Researcher: Let's begin with the surface this 78-residue minibinder covers on its target, a bacterial MPN domain-containing protein. What does it look like?

Modeller: It is mostly two helical stretches plus the short loop that follows the second. The patch is largely greasy, with basic side chains along one edge. Everything here, structures and outcomes alike, is computed; nobody has measured any of it.

Researcher: Here are the two sequences.
Target: MNNLYKKYLIRLRVVRESKSKIGQTNSPEAVVECVKKEMRNLDREYLVVVHLDNKNNVIGIEEVAKGTLNAAPICSREVFKSAVLCNAQSIILFHNHPSGDAQPSNDDVRSTKILKQAGEIMGIELMDHIIVGSDGMYLSLKGKGLI
Starting binder: DREARRRLRRELKNFIINFARFEVERGDPERGERARRALARAYRRFRKAKRRADLSEDELRALRILLFFMMQEGRRAQ

Folding the sequences together gives this model.
Amino acid sequence: MNNLYKKYLIRLRVVRESKSKIGQTNSPEAVVECVKKEMRNLDREYLVVVHLDNKNNVIGIEEVAKGTLNAAPICSREVFKSAVLCNAQSIILFHNHPSGDAQPSNDDVRSTKILKQAGEIMGIELMDHIIVGSDGMYLSLKGKGLI
Amino acid sequence: DREARRRLRRELKNFIINFARFEVERGDPERGERARRALARAYRRFRKAKRRADLSEDELRALRILLFFMMQEGRRAQ
Repeated sequence: MNNLYKKYLIRLRVVRESKSKIGQTNSPEAVVECVKKEMRNLDREYLVVVHLDNKNNVIGIEEVAKGTLNAAPICSREVFKSAVLCNAQSIILFHNHPSGDAQPSNDDVRSTKILKQAGEIMGIELMDHIIVGSDGMYLSLKGKGLI
Repeated sequence: DREARRRLRRELKNFIINFARFEVERGDPERGERARRALARAYRRFRKAKRRADLSEDELRALRILLFFMMQEGRRAQ
């Protein structure tokens, strides 16, 4: 499994502080802070997935897509391939809006619900989807009851 | 039933793993052929498990969308 994971090129975009915390974090909030700092003020949209084991330790952080995310379901393929390959028990999804506005589109909400249902079939929990804006702004879809 | 859904979960994960392996190895004549045969077997097992799990319409829709995009190689370039 680990060899296939590395060979498939699941590139971990890891801030050095985040990488030092892989396997040591017990809190999604710590991971959120790390990823939010990474995703502020980017020049385009990125989609990042954080993989967690059954004790909520981070086992991977992956940039899944960059550029315009017009068809949000496009990410389900890469999200779940990576999650299955690294044997994740849960995931947190992040994407940013270069505009700085953290409000989700209707497509963001619909696509996230589809990902969540697919995860339930596979036994991989989508814990949250967080949209990162500018200047520390963010929105948790789970926290707003949108998923 | 719980056992049928556990089997579906296992077979779906196995199918996804074999699909990823085939995508990596498809350019090699020997490894690609082995991966293709393994993928075909994984797909048949997954299809049987799906039939037995008696999924709801919502669950079938989510699964169909996942598989559609998983097999859409060209859409990743956009």
Which residues meet?

Modeller: On the target, Arg77, Phe80, Lys81, Val84 and Leu85 line the first stretch, Ile114, Gln117, Ile121 and Met122 the second, and Gly123 and Ile124 the loop. The binder lays helix 1 across both, from Arg9 to Val24. Helix 3 adds Ala62, Ile65 and Leu66, and the segment from Phe69 to Glu73 reaches Arg77.

Researcher: Take the far end of helix 1 first. Val24 rests against the target's Lys7. What does the mutation V24D do?

Modeller: The modelled interaction gets weaker, so the parent sequence stays as it is. An acid near a lysine sounds favourable, but the variant has no reliable modelled pose, so contacts cannot explain the result.

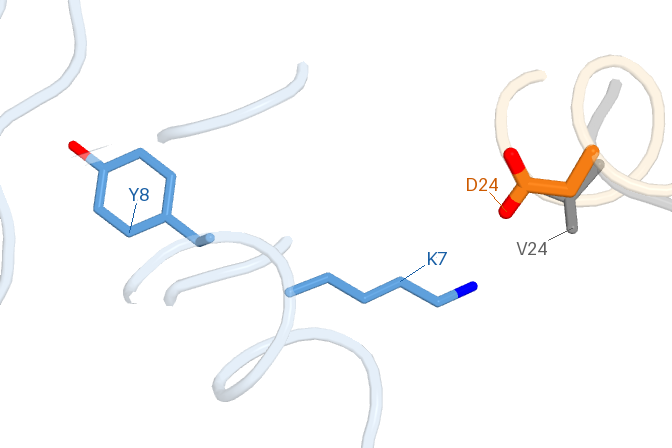
V24D on the binder, near target residues Lys7 and Tyr8, with the old side chain in gray, the new one in orange and the target in blue. Throughout, dashed lines are the polar contacts of just the one model drawn; some don't hold up in repeat predictions, and the text doesn't count them.

Researcher: Now the middle of helix 1. Lys13 lies against the target's Val84, Met122 and Ile124, and its side chain hydrogen-bonds to the backbone of Met122. What about K13Y?

Modeller: This variant comes out behind in the prediction, and the parent sequence is kept. The placement is too uncertain to read new contacts from. Tyrosine does give up lysine's positive charge, which may matter here.

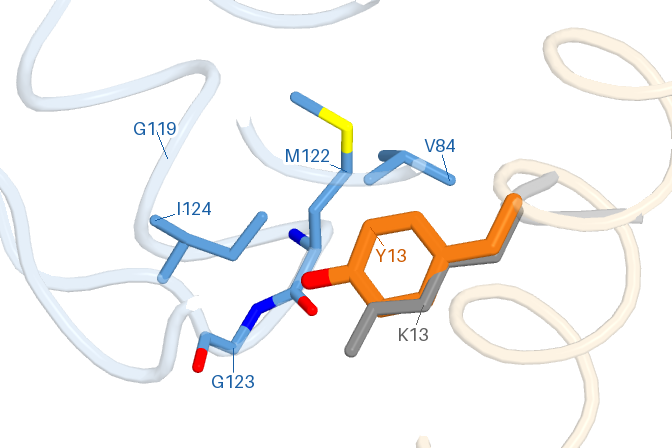
K13Y on the binder, laid onto the earlier pose, with target residues Val84, Gly119, Met122, Gly123 and Ile124.

Researcher: The next variant pairs I17F with R75S. Ile17, on helix 1, sits on the target's Val84; Arg75, on helix 4, has no lasting contact with the target. How does the pair do?

Modeller: It is predicted to bind more weakly, so neither mutation is carried forward. The model gives no dependable position for either new side chain. Phenylalanine's extra bulk could be a poor fit beside Val84, but the two changes are not separated.

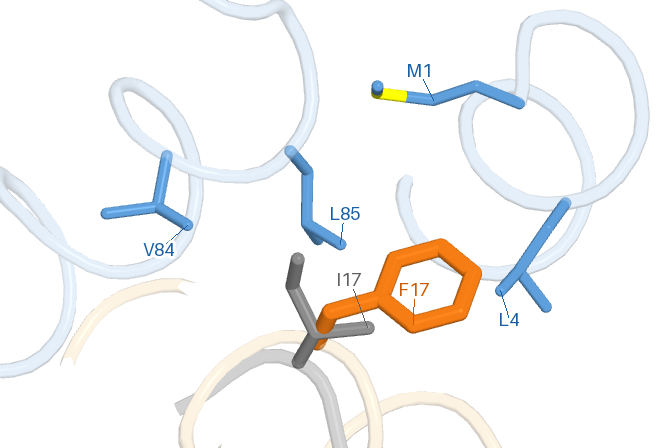
I17F on the binder, with target residues Met1, Leu4, Val84 and Leu85.

Researcher: Another pair: I65V on helix 3, where Ile65 touches the target's Ile114, and F68E in the following loop, where Phe68 has no settled contact. What happens?

Modeller: The modelled interaction gets much stronger, and both mutations enter the parent sequence. Val65 still meets Ile114, while Glu68 touches nothing consistently. Elsewhere, the binder's Phe19 now reaches Lys81, Leu63 reaches Ile121 and Phe69 lies on Arg77. Those gains may contribute, but the prediction cannot say which mutation brings them.

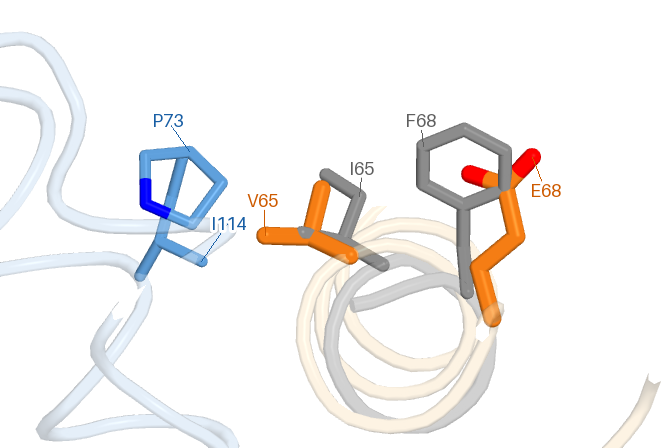
I65V and F68E on the binder, with target residues Pro73 and Ile114.

Researcher: Phe19, on helix 1, now lies against the target's Lys81. What if it is trimmed with F19L?

Modeller: In the prediction, the variant falls behind, and the parent sequence is unchanged. Leu19 no longer holds Lys81, and the contacts of Glu59 and Leu63 with Ile121 disappear too. A likely reason is that leucine lacks the broad aromatic face that can lie against a basic side chain.

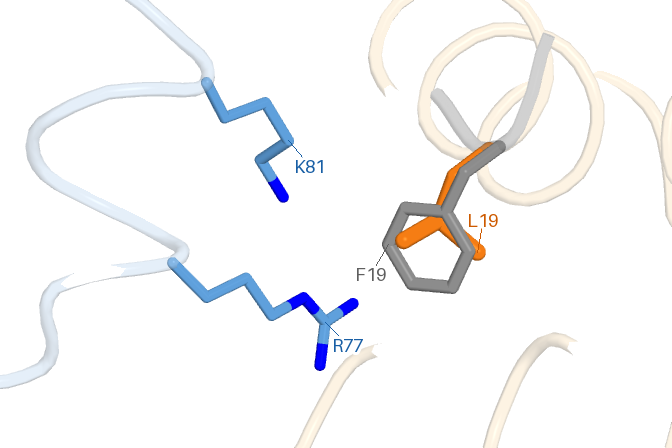
F19L on the binder, with target residues Arg77 and Lys81.

Researcher: On helix 3, Leu63 sits against the target's Ile121. Does L63I change anything?

Modeller: Hardly: predicted binding is about level, and the parent sequence keeps its leucine. Ile63 still meets Ile121. Arg9 gains a hydrogen bond to the backbone of Glu120, while Glu23 loses one to Tyr8. The two side chains are similar in size and greasiness, which probably accounts for the tie.

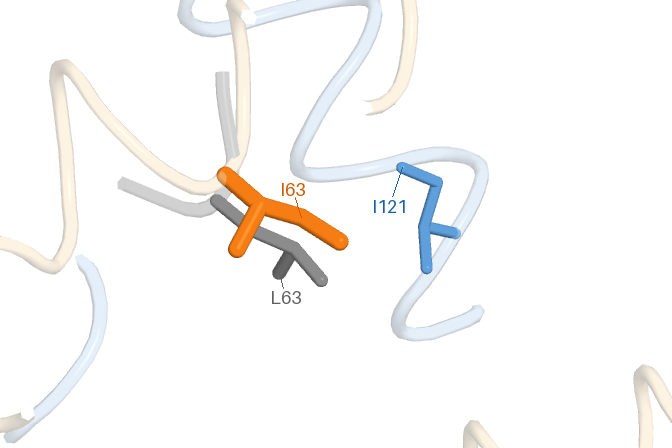
L63I on the binder, beside target residue Ile121.

Researcher: Ala20 is a small residue on helix 1, tucked against the target's Tyr8 and Leu85. What does A20K do?

Modeller: The modelled interaction gets much weaker, and alanine stays. No trustworthy pose emerges for the variant. A long, charged side chain probably suits this tight spot badly, especially with the target's Lys81 nearby.

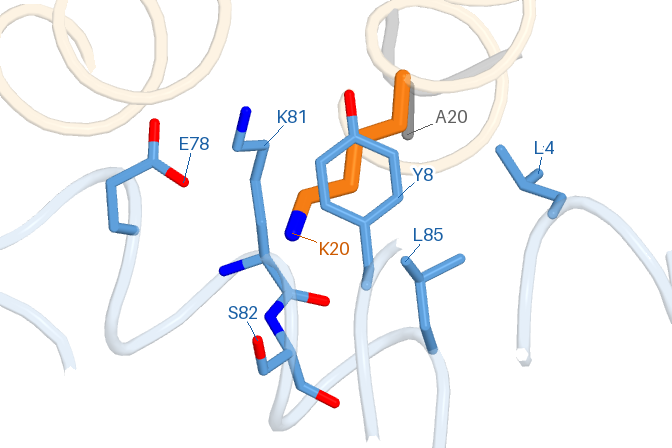
A20K on the binder, laid onto the earlier pose, with target residues Leu4, Tyr8, Glu78, Lys81, Ser82 and Leu85.

Researcher: Next, R9V and I16Y together, both on helix 1. The side chain of Arg9 hydrogen-bonds to the backbone of the target's Ile121 and lies over Met122 and Gly123; Ile16 covers Lys81 and Val84.

Modeller: This variant lands far behind in the prediction, so the parent sequence remains. The binder settles in a different pose, with Val9 off the target and Tyr16 against Arg77. Valine cannot make arginine's side-chain hydrogen bond, a plausible part of the loss, though the share due to each mutation is unknown.

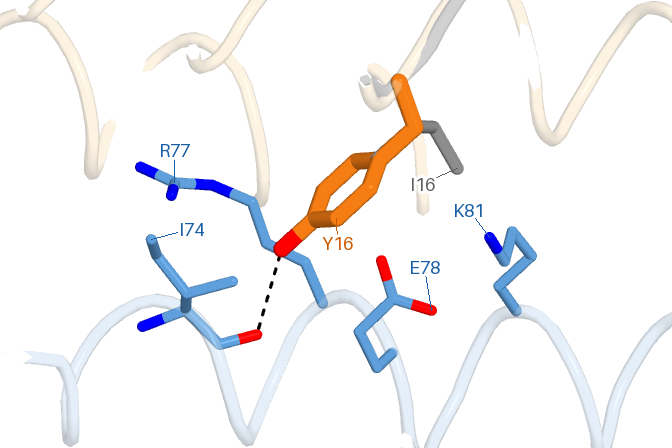
I16Y, with the old binder laid onto the new pose, and target residues Ile74, Arg77, Glu78 and Lys81.

Researcher: And R9W with L63W? Arg9 has the contacts just described, and Leu63 sits on the target's Ile121.

Modeller: Again the predicted binding is much weaker, and neither tryptophan is kept. Neither has a confident place in the model. Two bulky rings may be too large for this part of the surface, but the pair cannot show which one does the harm.

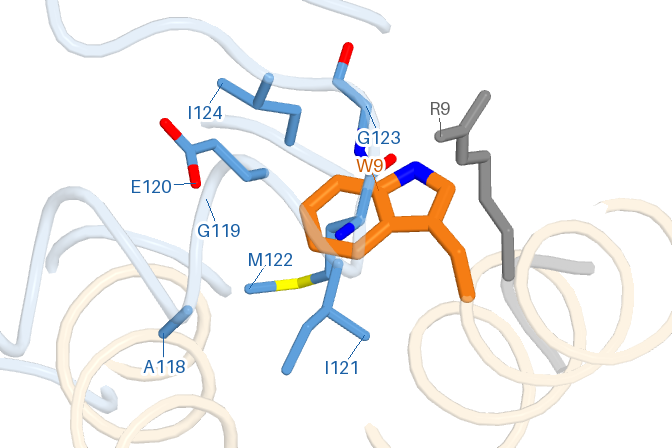
R9W on the binder, laid onto the earlier pose, with target residues Ala118, Gly119, Glu120, Ile121, Met122, Gly123 and Ile124.

Researcher: Phe69, in the loop between helices 3 and 4, lies on the target's Arg77. What does F69G do, with the whole side chain removed?

Modeller: It comes out far ahead in the prediction and joins the parent sequence, alongside I65V and F68E. Yet the contacts shrink: Gly69 only grazes Arg77, Arg9 loses its hydrogen bond to Ile121 and Met70 leaves Lys81. So the contacts do not explain the gain.

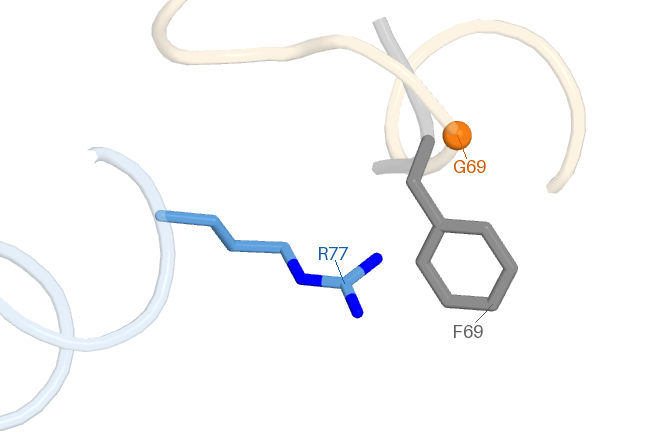
F69G on the binder, with target residue Arg77.

Researcher: With that parent, K13Y returns, now alongside D58E. Lys13 still touches Val84, Met122 and Ile124 and bonds to the backbone of Met122. Asp58, on helix 3, only brushes the target's Gln117.

Modeller: The variant is predicted to bind less well, and the parent sequence stands. Tyr13 keeps Val84 and the bond to Met122 but drops Ile124. Glu58 does settle on Gln117, and Arg9 gains hydrogen bonds to the backbone of Glu120 and Ile121. Those gains don't rescue the pair, and the contacts leave the reason open.

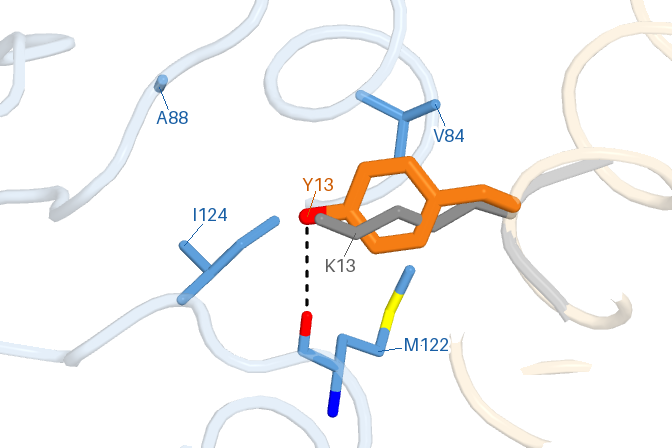
K13Y, with the old binder laid onto the new pose, and target residues Val84, Ala88, Met122 and Ile124.

Researcher: F19L also comes back, joined by R61F on helix 3. In this parent, Phe19 lies on the target's Arg77, and Arg61 has no steady partner.

Modeller: The modelled interaction gets weaker, so both are left out. Leu19 scarcely meets Arg77, although Phe61 picks up Ile114 and Ile16 adds Met122. Losing the aromatic ring beside a basic residue is a reasonable suspect, but this pair alone doesn't prove it.

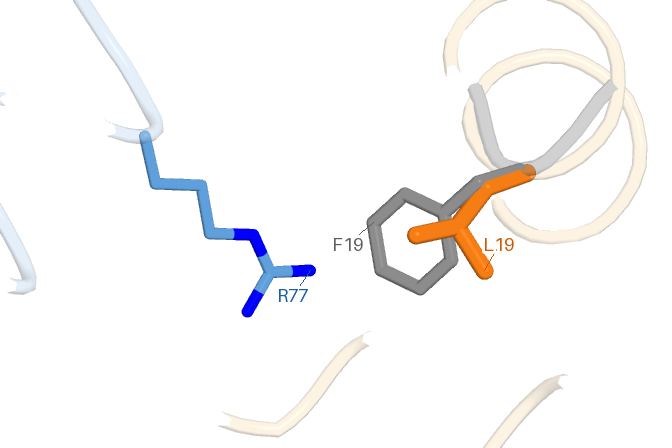
F19L, with the old binder laid onto the new pose, and target residue Arg77.

Researcher: Then what does R61F do by itself, replacing an arginine that holds nothing on the target?

Modeller: Almost nothing: the prediction puts it level with the parent sequence, which stays. Phe61 again lies on Ile114, so one added greasy contact evidently doesn't count for much here. It also suggests that F19L carries most of the loss in the previous pair.

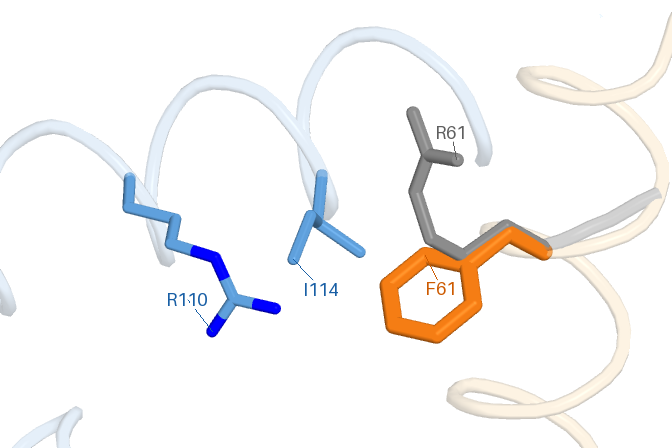
R61F, with the old binder laid onto the new pose, and target residues Arg110 and Ile114.

Researcher: Keep R61F and add V24A. Val24, at the far end of helix 1, no longer has a lasting contact in this parent.

Modeller: Predicted binding is about even once more, and the parent sequence is retained. Ala24 touches nothing steadily, and Phe61 again meets Ile114. Swapping one small nonpolar residue for another, away from any firm contact, would be expected to matter little.

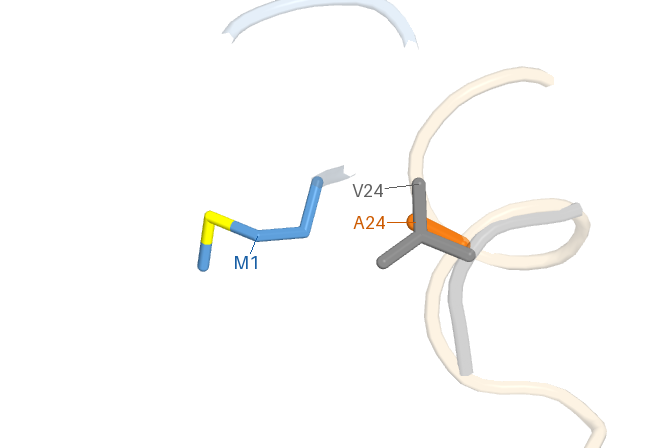
V24A on the binder, near target residue Met1.

Researcher: Can K13Y be judged alone in this parent? Lys13 has the same three neighbours and the same hydrogen bond.

Modeller: Yes, and it falls behind in the prediction, so lysine stays. Tyr13 retains all three neighbours and the bond to Met122's backbone, and Arg9 and Ile16 even gain contacts. Contacts therefore don't account for the drop; the lost positive charge remains a possible cause.

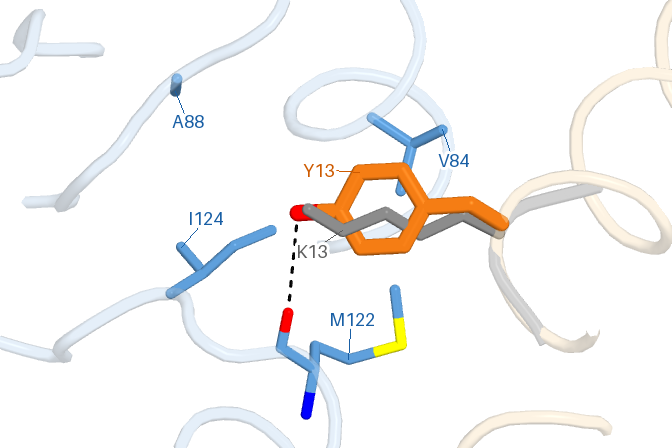
K13Y, with the old binder laid onto the new pose, and target residues Val84, Ala88, Met122 and Ile124.

Researcher: Finally, L63G on helix 3, where Leu63 sits on the target's Ile121?

Modeller: The modelled interaction gets much weaker, and leucine is kept. The binder shifts to another pose, where Gly63 only skims Ser82 and Leu85. Glycine has no side chain to cover Ile121 and also tends to loosen helices, so either could contribute.

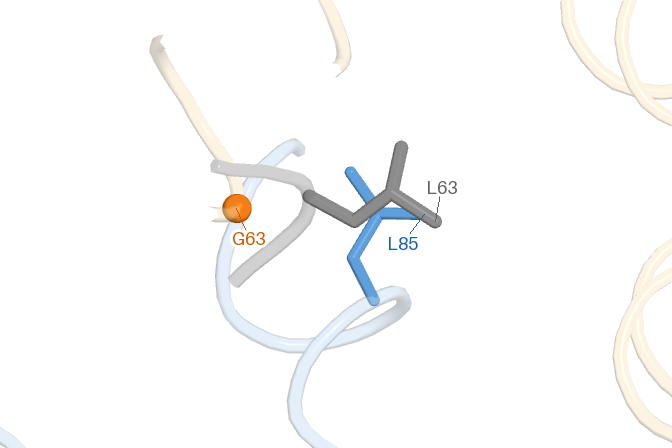
L63G, with the old binder laid onto the new pose, and target residue Leu85.

Researcher: So which sequence finishes as the overall best?

Modeller: The one carrying I65V, F68E and F69G, predicted to bind far better than the starting design.
Final binder: DREARRRLRRELKNFIINFARFEVERGDPERGERARRALARAYRRFRKAKRRADLSEDELRALRVLLEGMMQEGRRAQ

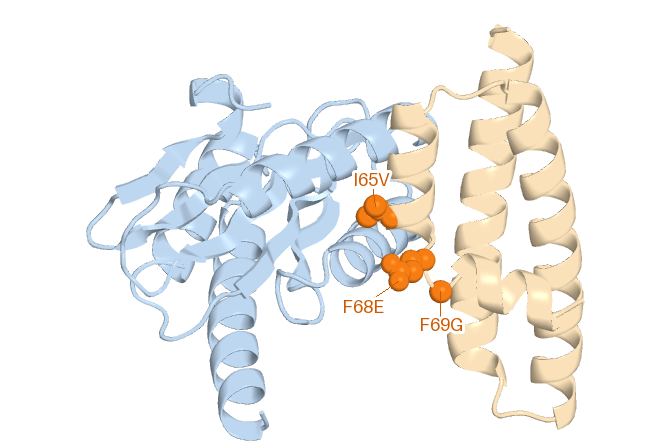
The whole final complex, with the target in pale blue, the binder in pale orange and the side chains that differ from the start as orange spheres.

Researcher: What, then, does this target want from a binder?

Modeller: The predictions favor a greasy helix 1 with a few well-placed polar groups. Leu12, Ile16 and Ile17 cover Met122, Lys81 and Val84. Lys13 is worth keeping, since tyrosine loses every time, even with its contacts intact. At 19, an aromatic ring beside Arg77 and Lys81 is favored over leucine. Position 20 wants something small, not a lysine, and Glu23 suits Lys81 through a salt bridge.

On helix 3, position 63 needs a mid-sized greasy side chain against Ile121: leucine and isoleucine are level, glycine is much worse, and tryptophan is doubtful because it is only tried with R9W. Valine at 65 still meets Ile114, though its benefit can't be separated from that of F68E.

Researcher: And what should a designer avoid?

Modeller: Be wary of replacing Arg9 or adding bulk at 16 and 17, though those warnings come only from paired mutations. Avoid an acid at 24, where alanine looks harmless. In the loop, glycine at 69 is strongly favored over phenylalanine, despite touching less. That is the broader lesson: more contacts don't guarantee a better prediction, as K13Y and R61F also show.